Our starting design was a nanobody directed at the sporulation protein YabP from Eubacteriales. Every structure and binding effect here was computed, and none was measured in a laboratory.

The target sequence: MEKTQNTMSGHKLIMDARKEARITGVEKVISFEPDLVFLITEAGKMKITGKDMHMTNLDIEKGLLDLTGKVDCICYMTDKENGTFSIKRLFK

The starting nanobody: QVQLQESGGGLVQAGGSLRLSCAASGHSISDYHMGWFRQAPGKEREFVGAILAVGGITSYADSVKDRFTISRDNAKNTVYLEMNNLKPEDTAVYYCAAREVPTGLSSGPRGLLYWGQGTQVTVSS

Numbering runs sequentially along each chain, not by an antibody scheme. The nanobody held the target in two regions. At a short helix near the target's end, its Phe37, Ala50, Ala97, Arg99 and Leu113 gathered around target Phe91. Along the target's strands, its His33 reached Ile30, while its long CDR3 loop lay across Val29, Phe32, Glu33 and Met55. Each trial changed the best design so far, which we'll call the baseline.

## Trial 1: H33I

We began in CDR1, where His33 hydrogen-bonded to the backbone of target Ile30 and rested against Ile30 and Leu90. With H33I applied, predicted binding went down. The variant could not be placed reliably, but isoleucine's side chain cannot form hydrogen bonds, which may explain the loss.

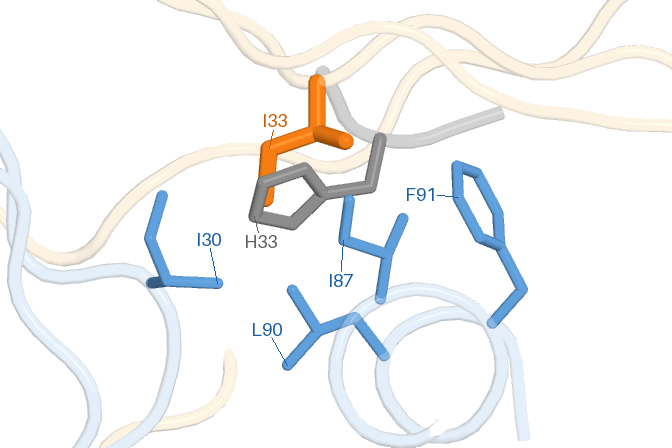
H33I near target Ile30, Leu90 and Phe91, with the old side chain gray, the new one orange and the target's residues blue. Only one of the repeated predictions is pictured each time, with dashes for its possible hydrogen bonds; the text counts only contacts that most of the models share.

## Trial 2: H33V/G35F/V101H

Here the same histidine changed along with Gly35, which grazed target Phe91, and Val101, which met target Lys28. The prediction was that this binder plausibly bound worse. No dependable structure emerged, and the effects of the three changes could not be separated.

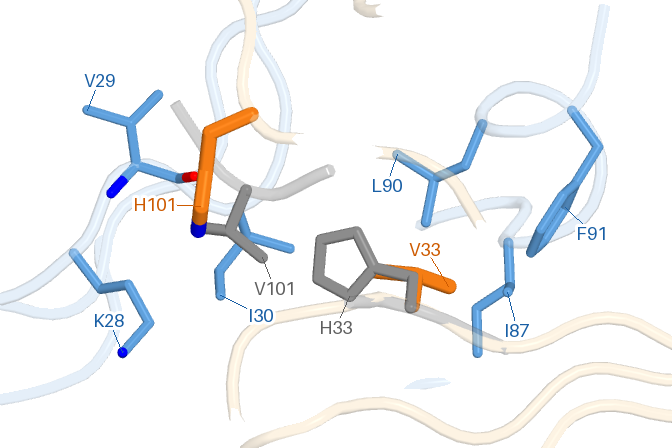
V101H and H33V, laid onto the earlier design's pose, near target Lys28, Ile30 and Leu90.

## Trial 3: L52Y/V54Q/A98G

In CDR2, Leu52 touched target Ile30 and Ile87, and Val54 touched Lys28 and Ile30. CDR3's Ala98 only brushed target Phe91. The computed verdict on changing all three was reduced binding. The new contacts were uncertain, though more polar side chains may have suited those isoleucines poorly.

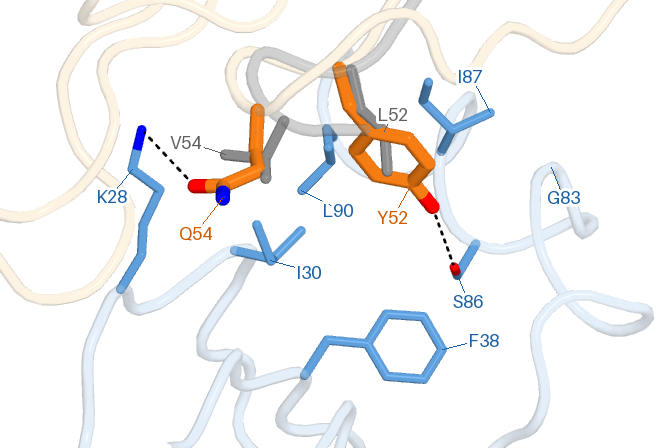
L52Y and V54Q near target Lys28, Ile30 and Ile87.

## Trial 4: G35I/T58G/L105F

Binder Gly35 and Thr58 scarcely reached target Phe91 and Ile87, respectively, while Leu105 lay along target Met55, Thr56 and Asn57. The prediction: a worse binder. Without a trustworthy pose, crowding from the isoleucine or phenylalanine remained a guess.

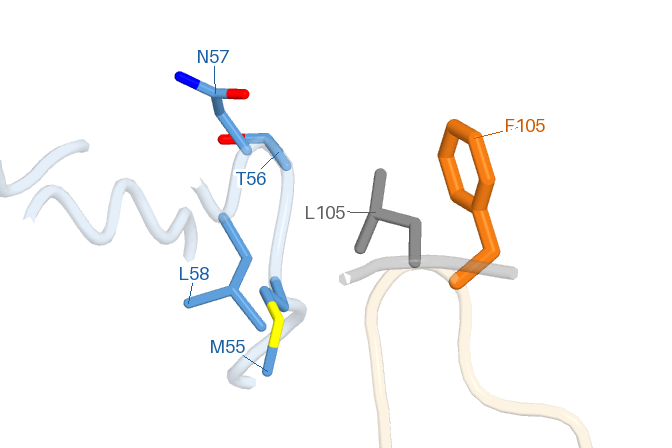
L105F beside target Met55 through Leu58.

## Trial 5: G104K

Gly104, in CDR3, made only glancing contact with target Leu58. With lysine there, the modelled binder appeared to outbind the baseline, and G104K was carried forward.

The lysine itself still hardly touched Leu58. However, binder Pro102 now packed against that leucine, while Leu105 let go of target Asn57. Replacing a flexible glycine may have settled the loop differently, since lysine's own contacts did not explain the gain.

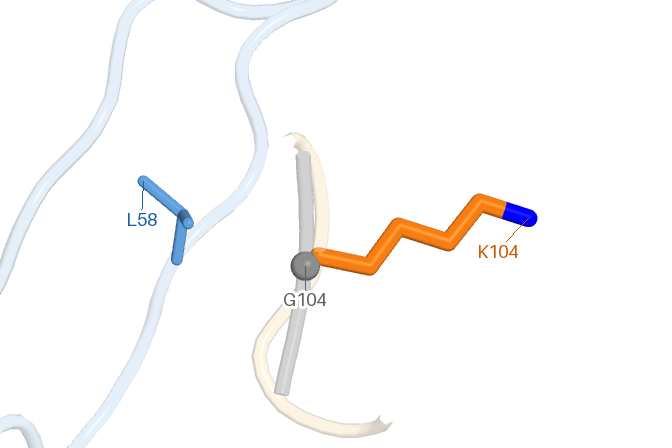
G104K beside target Leu58.

## Trial 6: L105M

Binder Leu105 now rested on target Met55 and Thr56. When it became methionine, predicted binding stayed about flat, so the baseline kept leucine. The longer, flexible side chain also reached Asn57 and Leu58, a reminder that wider contact need not improve a design.

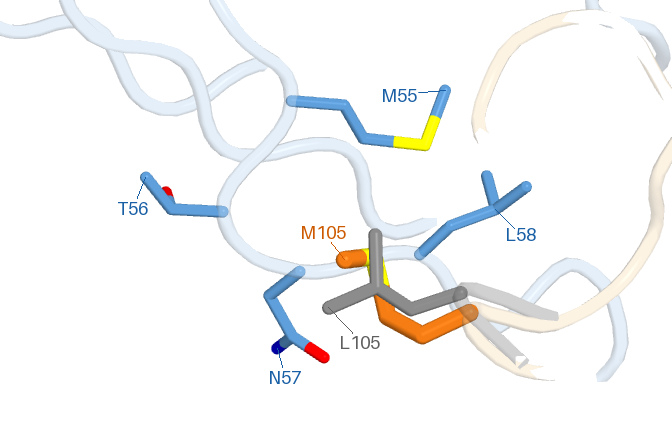
L105M beside target Met55 through Leu58.

## Trial 7: H33N/A50I/T103V

These changes replaced His33, at target Ile30 and Leu90; Ala50, against target Phe91; and Thr103, which touched target Ile60 and shared a backbone hydrogen bond with it. By the prediction, the variant plausibly bound far worse. It had no reliable pose. Losing the histidine ring was one suspect, given the first trial, but the other changes could also have contributed.

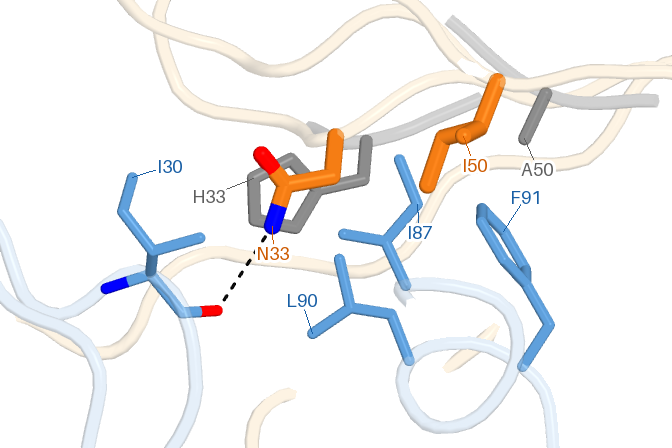
H33N and A50I near target Ile30, Leu90 and Phe91.

## Trial 8: V101A

In this baseline, Val101 only skimmed target Lys28 and Val29. The computed verdict on V101A was reduced binding. The structure was uncertain, but a smaller side chain may have given up nonpolar contact or support for the loop.

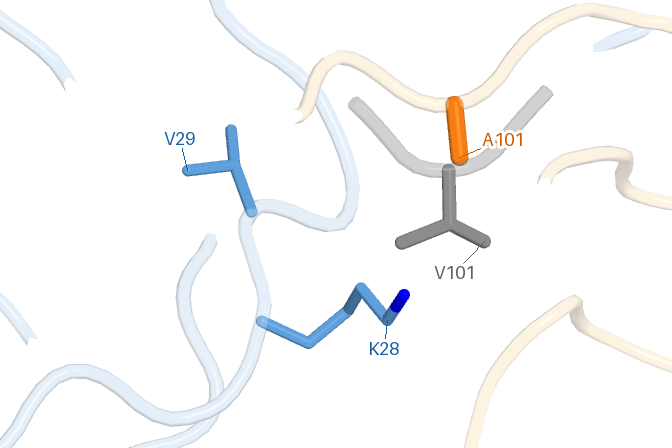
V101A beside target Lys28 and Val29.

## Trial 9: P109V

Binder Pro109 sat against target Phe32 and Met55. The prediction for P109V: a worse binder. No convincing placement was found. Since valine is also nonpolar, proline's ring shape or its restraint on the backbone probably mattered.

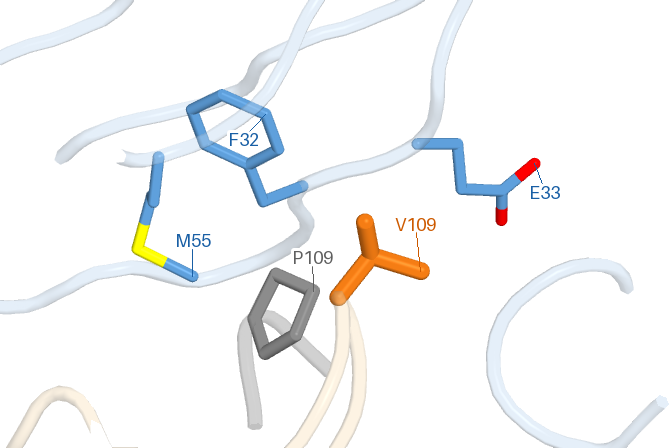
P109V near target Phe32, Glu33 and Met55.

## Trial 10: G35I/T58K/R110S

Binder Gly35 and Thr58 lay at the fringes of target Phe91 and Ile87, whereas Arg110 formed a salt bridge with target Glu33. With all three replaced, the modelled binder appeared to fall far short of the baseline. Its contacts were unresolved. Serine could not keep the salt bridge, though this trial alone could not tell us the cost.

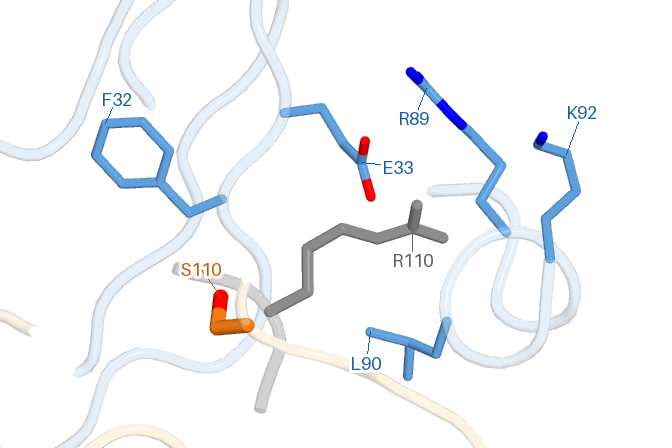
R110S, laid onto the earlier design's pose, near target Glu33, Arg89 and Lys92.

## Trial 11: R99I

Binder Arg99 hydrogen-bonded to the backbone of target Leu90 and lay against Leu90 and Phe91. With R99I applied, predicted binding dropped sharply, leaving no dependable pose. Arginine offers both a long stalk for packing and a polar tip, and isoleucine probably could not replace that combination.

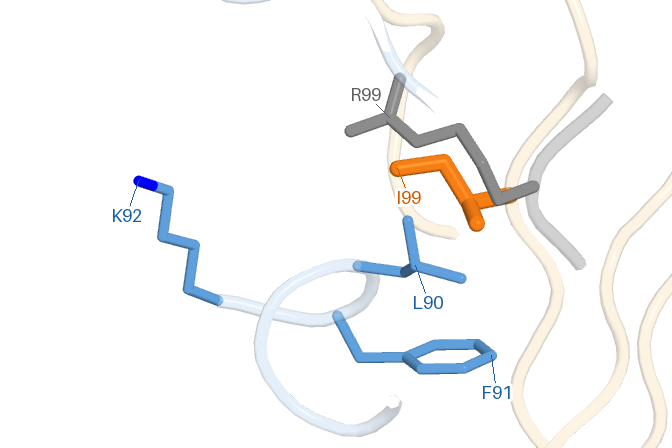
R99I near target Leu90, Phe91 and Lys92.

## Trial 12: R110S

Now Arg110, the partner of target Glu33, changed alone. In the computation, this variant plausibly bound worse. Its placement was uncertain, but the missing charge pair was a likely cause. The loss was smaller than in trial 10, suggesting that G35I, T58K or both had added harm there.

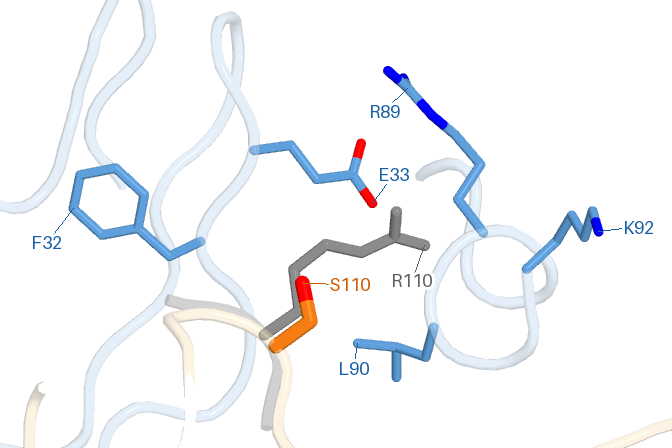
R110S near target Phe32, Glu33 and Arg89.

## Trial 13: L113Y

Binder Leu113 formed part of the pocket around target Phe91. The computed verdict on L113Y was greatly reduced binding. There was no reliable structure to inspect, but tyrosine's rigid ring and hydroxyl may have fitted badly in that nonpolar space.

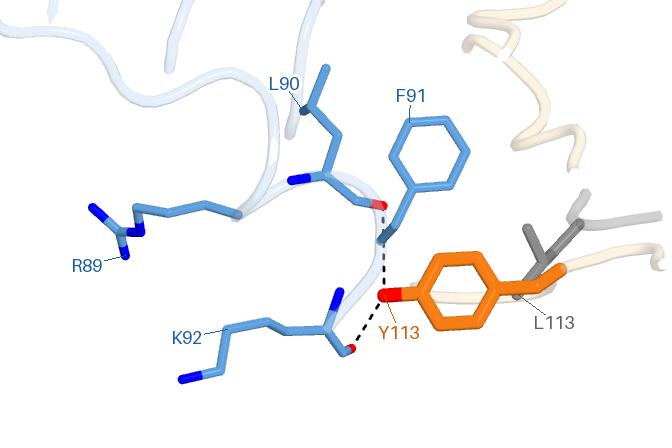
L113Y near target Arg89 through Lys92.

## Trial 14: V101L

We returned to Val101 and its faint contact with target Lys28 and Val29. The prediction for V101L: a better binder. It joined G104K in the baseline.

Leu101 packed against Lys28, and binder Val54 gained contact with target Ile40. Lysine has a long hydrocarbon stem, which leucine probably reached more fully. That reading also fitted the loss with the shorter alanine.

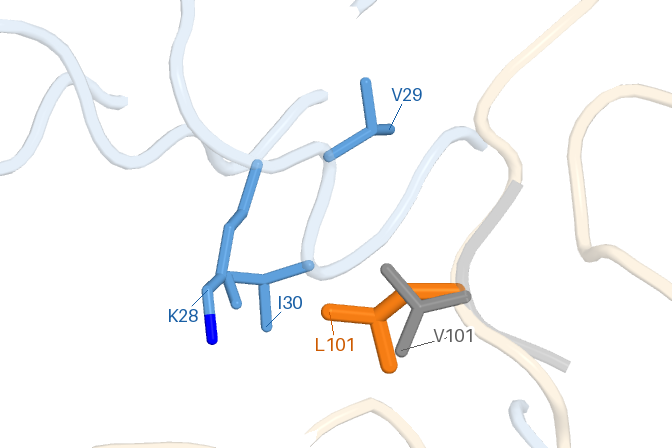
V101L beside target Lys28, Val29 and Ile30.

## Trial 15: G35S/L105M/P109L

Binder Gly35 grazed target Phe91, Leu105 touched target Met55 and Thr56, and Pro109 met target Phe32 and Met55. With these changes, the modelled binder appeared to underperform the baseline by a wide margin.

Ser35 pressed against Phe91 and Met105 extended to Asn57 and Leu58, but Leu109 lost Phe32 and scarcely reached Met55. L105M alone had been neutral earlier, so suspicion fell on the lost proline, without clearing G35S.

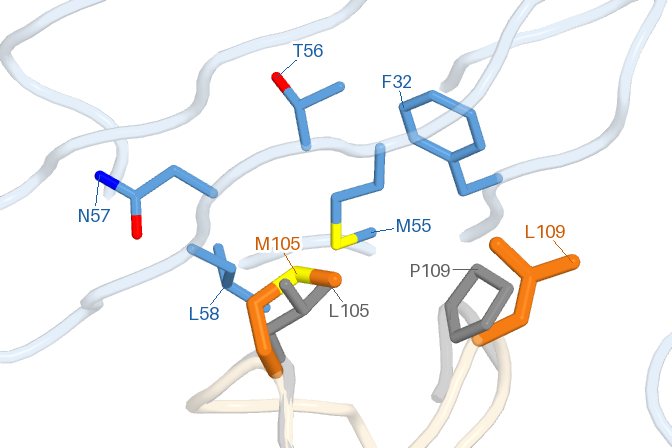
L105M and P109L near target Phe32, Met55 and Leu58.

## Trial 16: H33F/G35F/R99L

Binder His33 and Arg99 hydrogen-bonded to the target backbone, the former at Ile30 and the latter at Leu90 and Lys92. Both touched Phe91, which Gly35 only brushed. With all three changed, predicted binding fell steeply. No pose was convincing, but neither bonding side chain survived, and the added rings may have crowded the pocket.

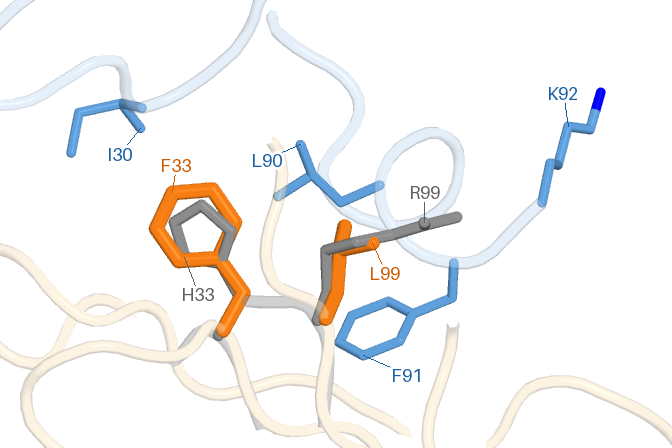
H33F and R99L, laid onto the earlier design's pose, near target Ile30, Leu90 and Phe91.

## Trial 17: G35F/L105Y/P109S

These changes revisited Gly35 near target Phe91, Leu105 on target Met55 and Thr56, and Pro109 on target Phe32 and Met55. The prediction was that this variant plausibly bound much worse. Its geometry was unresolved, leaving a crowded pocket and a loosened CDR3 as possible explanations.

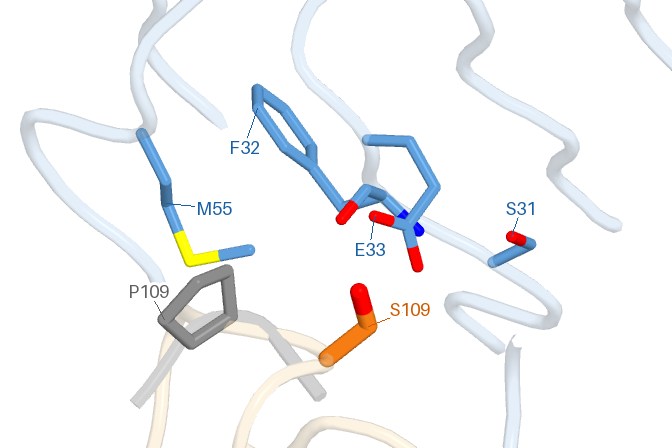
P109S, laid onto the earlier design's pose, near target Phe32, Glu33 and Met55.

## Trial 18: A50L/L52Q/T58D

In CDR2, Ala50 touched target Phe91, Leu52 lay on target Phe85 and Ile87, and Thr58 just reached Ile87. The computed verdict was improved binding, and all three changes entered the baseline.

Leu50 now contacted Ile87, Lys88 and Phe91. Gln52 kept Ile87 and hydrogen-bonded to the Phe85 backbone. Asp58 packed against target Ser86 and Ile87, hydrogen-bonding to the serine and the isoleucine's backbone. Elsewhere, binder His33 traded packing on Ile30 and Leu90 for Ile87, Arg110 gained Leu90, and Val54 lost Ile40. Fuller packing and polar partners for the target's loop probably helped, though no single change could take the credit.

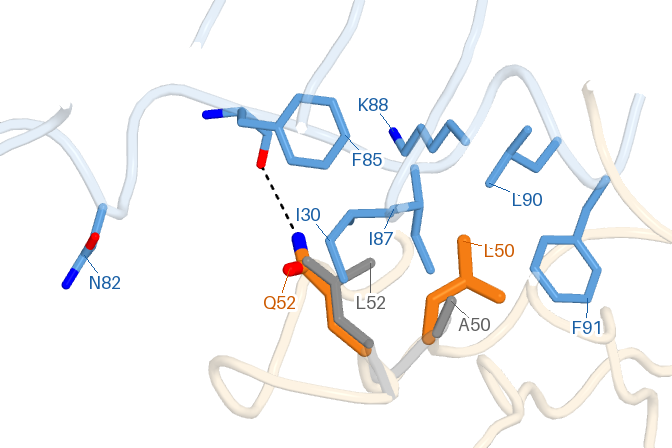
L52Q and A50L near target Phe85, Ile87, Lys88 and Phe91.

## Trial 19: T103D/P109F/L113M

Binder Thr103 paired backbones with target Ile60, Pro109 touched target Phe32 and Met55, and Leu113 met target Phe91. With these changes, the modelled binder appeared to trail far behind the baseline.

Asp103 and Met113 preserved their predecessors' contacts, while Phe109 kept Phe32 but lost Met55. So modest a difference did not fully explain the drop, although proline's loss was again a suspect.

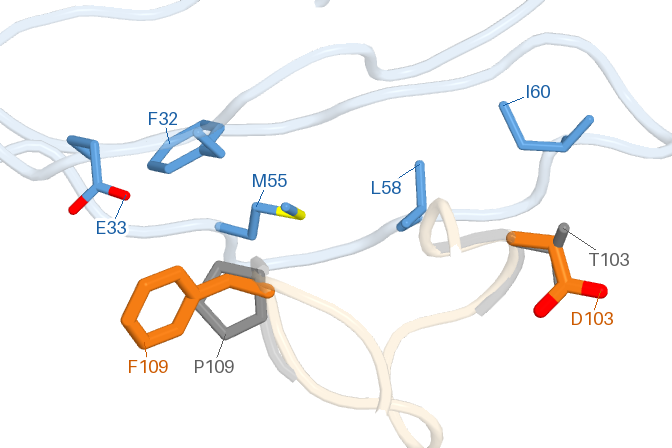
T103D and P109F near target Phe32, Met55 and Ile60.

## The final design and its lessons

The best design came from trial 18 and carried A50L/L52Q/T58D/V101L/G104K. It was predicted to bind far better than the start, with a confidently modelled interface.

Its sequence: QVQLQESGGGLVQAGGSLRLSCAASGHSISDYHMGWFRQAPGKEREFVGLIQAVGGIDSYADSVKDRFTISRDNAKNTVYLEMNNLKPEDTAVYYCAARELPTKLSSGPRGLLYWGQGTQVTVSS

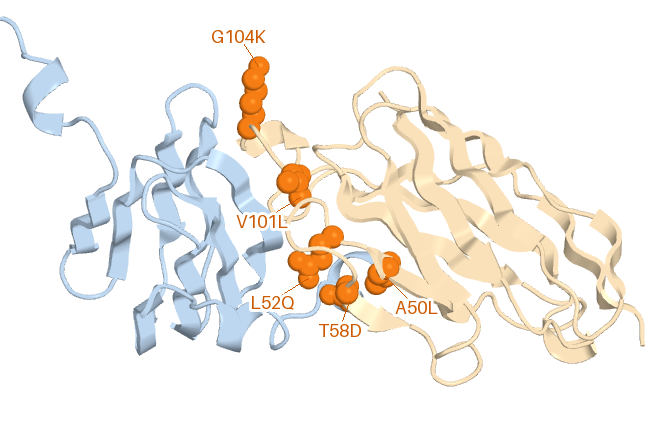
The final complex, with the target pale blue, the binder pale orange and side chains that differ from the start as orange spheres.

So what did this target want? The predictions favored a nonpolar pocket for its Phe91, lined by binder Phe37, Leu50, Ala97 and Leu113. Beside it, they favored His33 and Arg99, which combined packing with hydrogen bonds to the target backbone. Polar Gln52 and Asp58, introduced together with Leu50, suited the target's loop from Phe85 to Ile87.

Along the strands, they favored leucine's reach at binder position 101, lysine over glycine at 104, leucine or methionine at 105, proline at 109, and a positive Arg110 facing target Glu33. The final model also paired binder Asp31 with target Lys28 and kept the backbone bond from Thr103 to target Ile60.

The predictions argued against replacing His33, Arg99, Pro109 or Arg110, shrinking position 101, or putting tyrosine at 113. Every variant that enlarged Gly35 also fared worse, though always alongside other changes. Overall, they favored keeping those anchors and building contacts around them.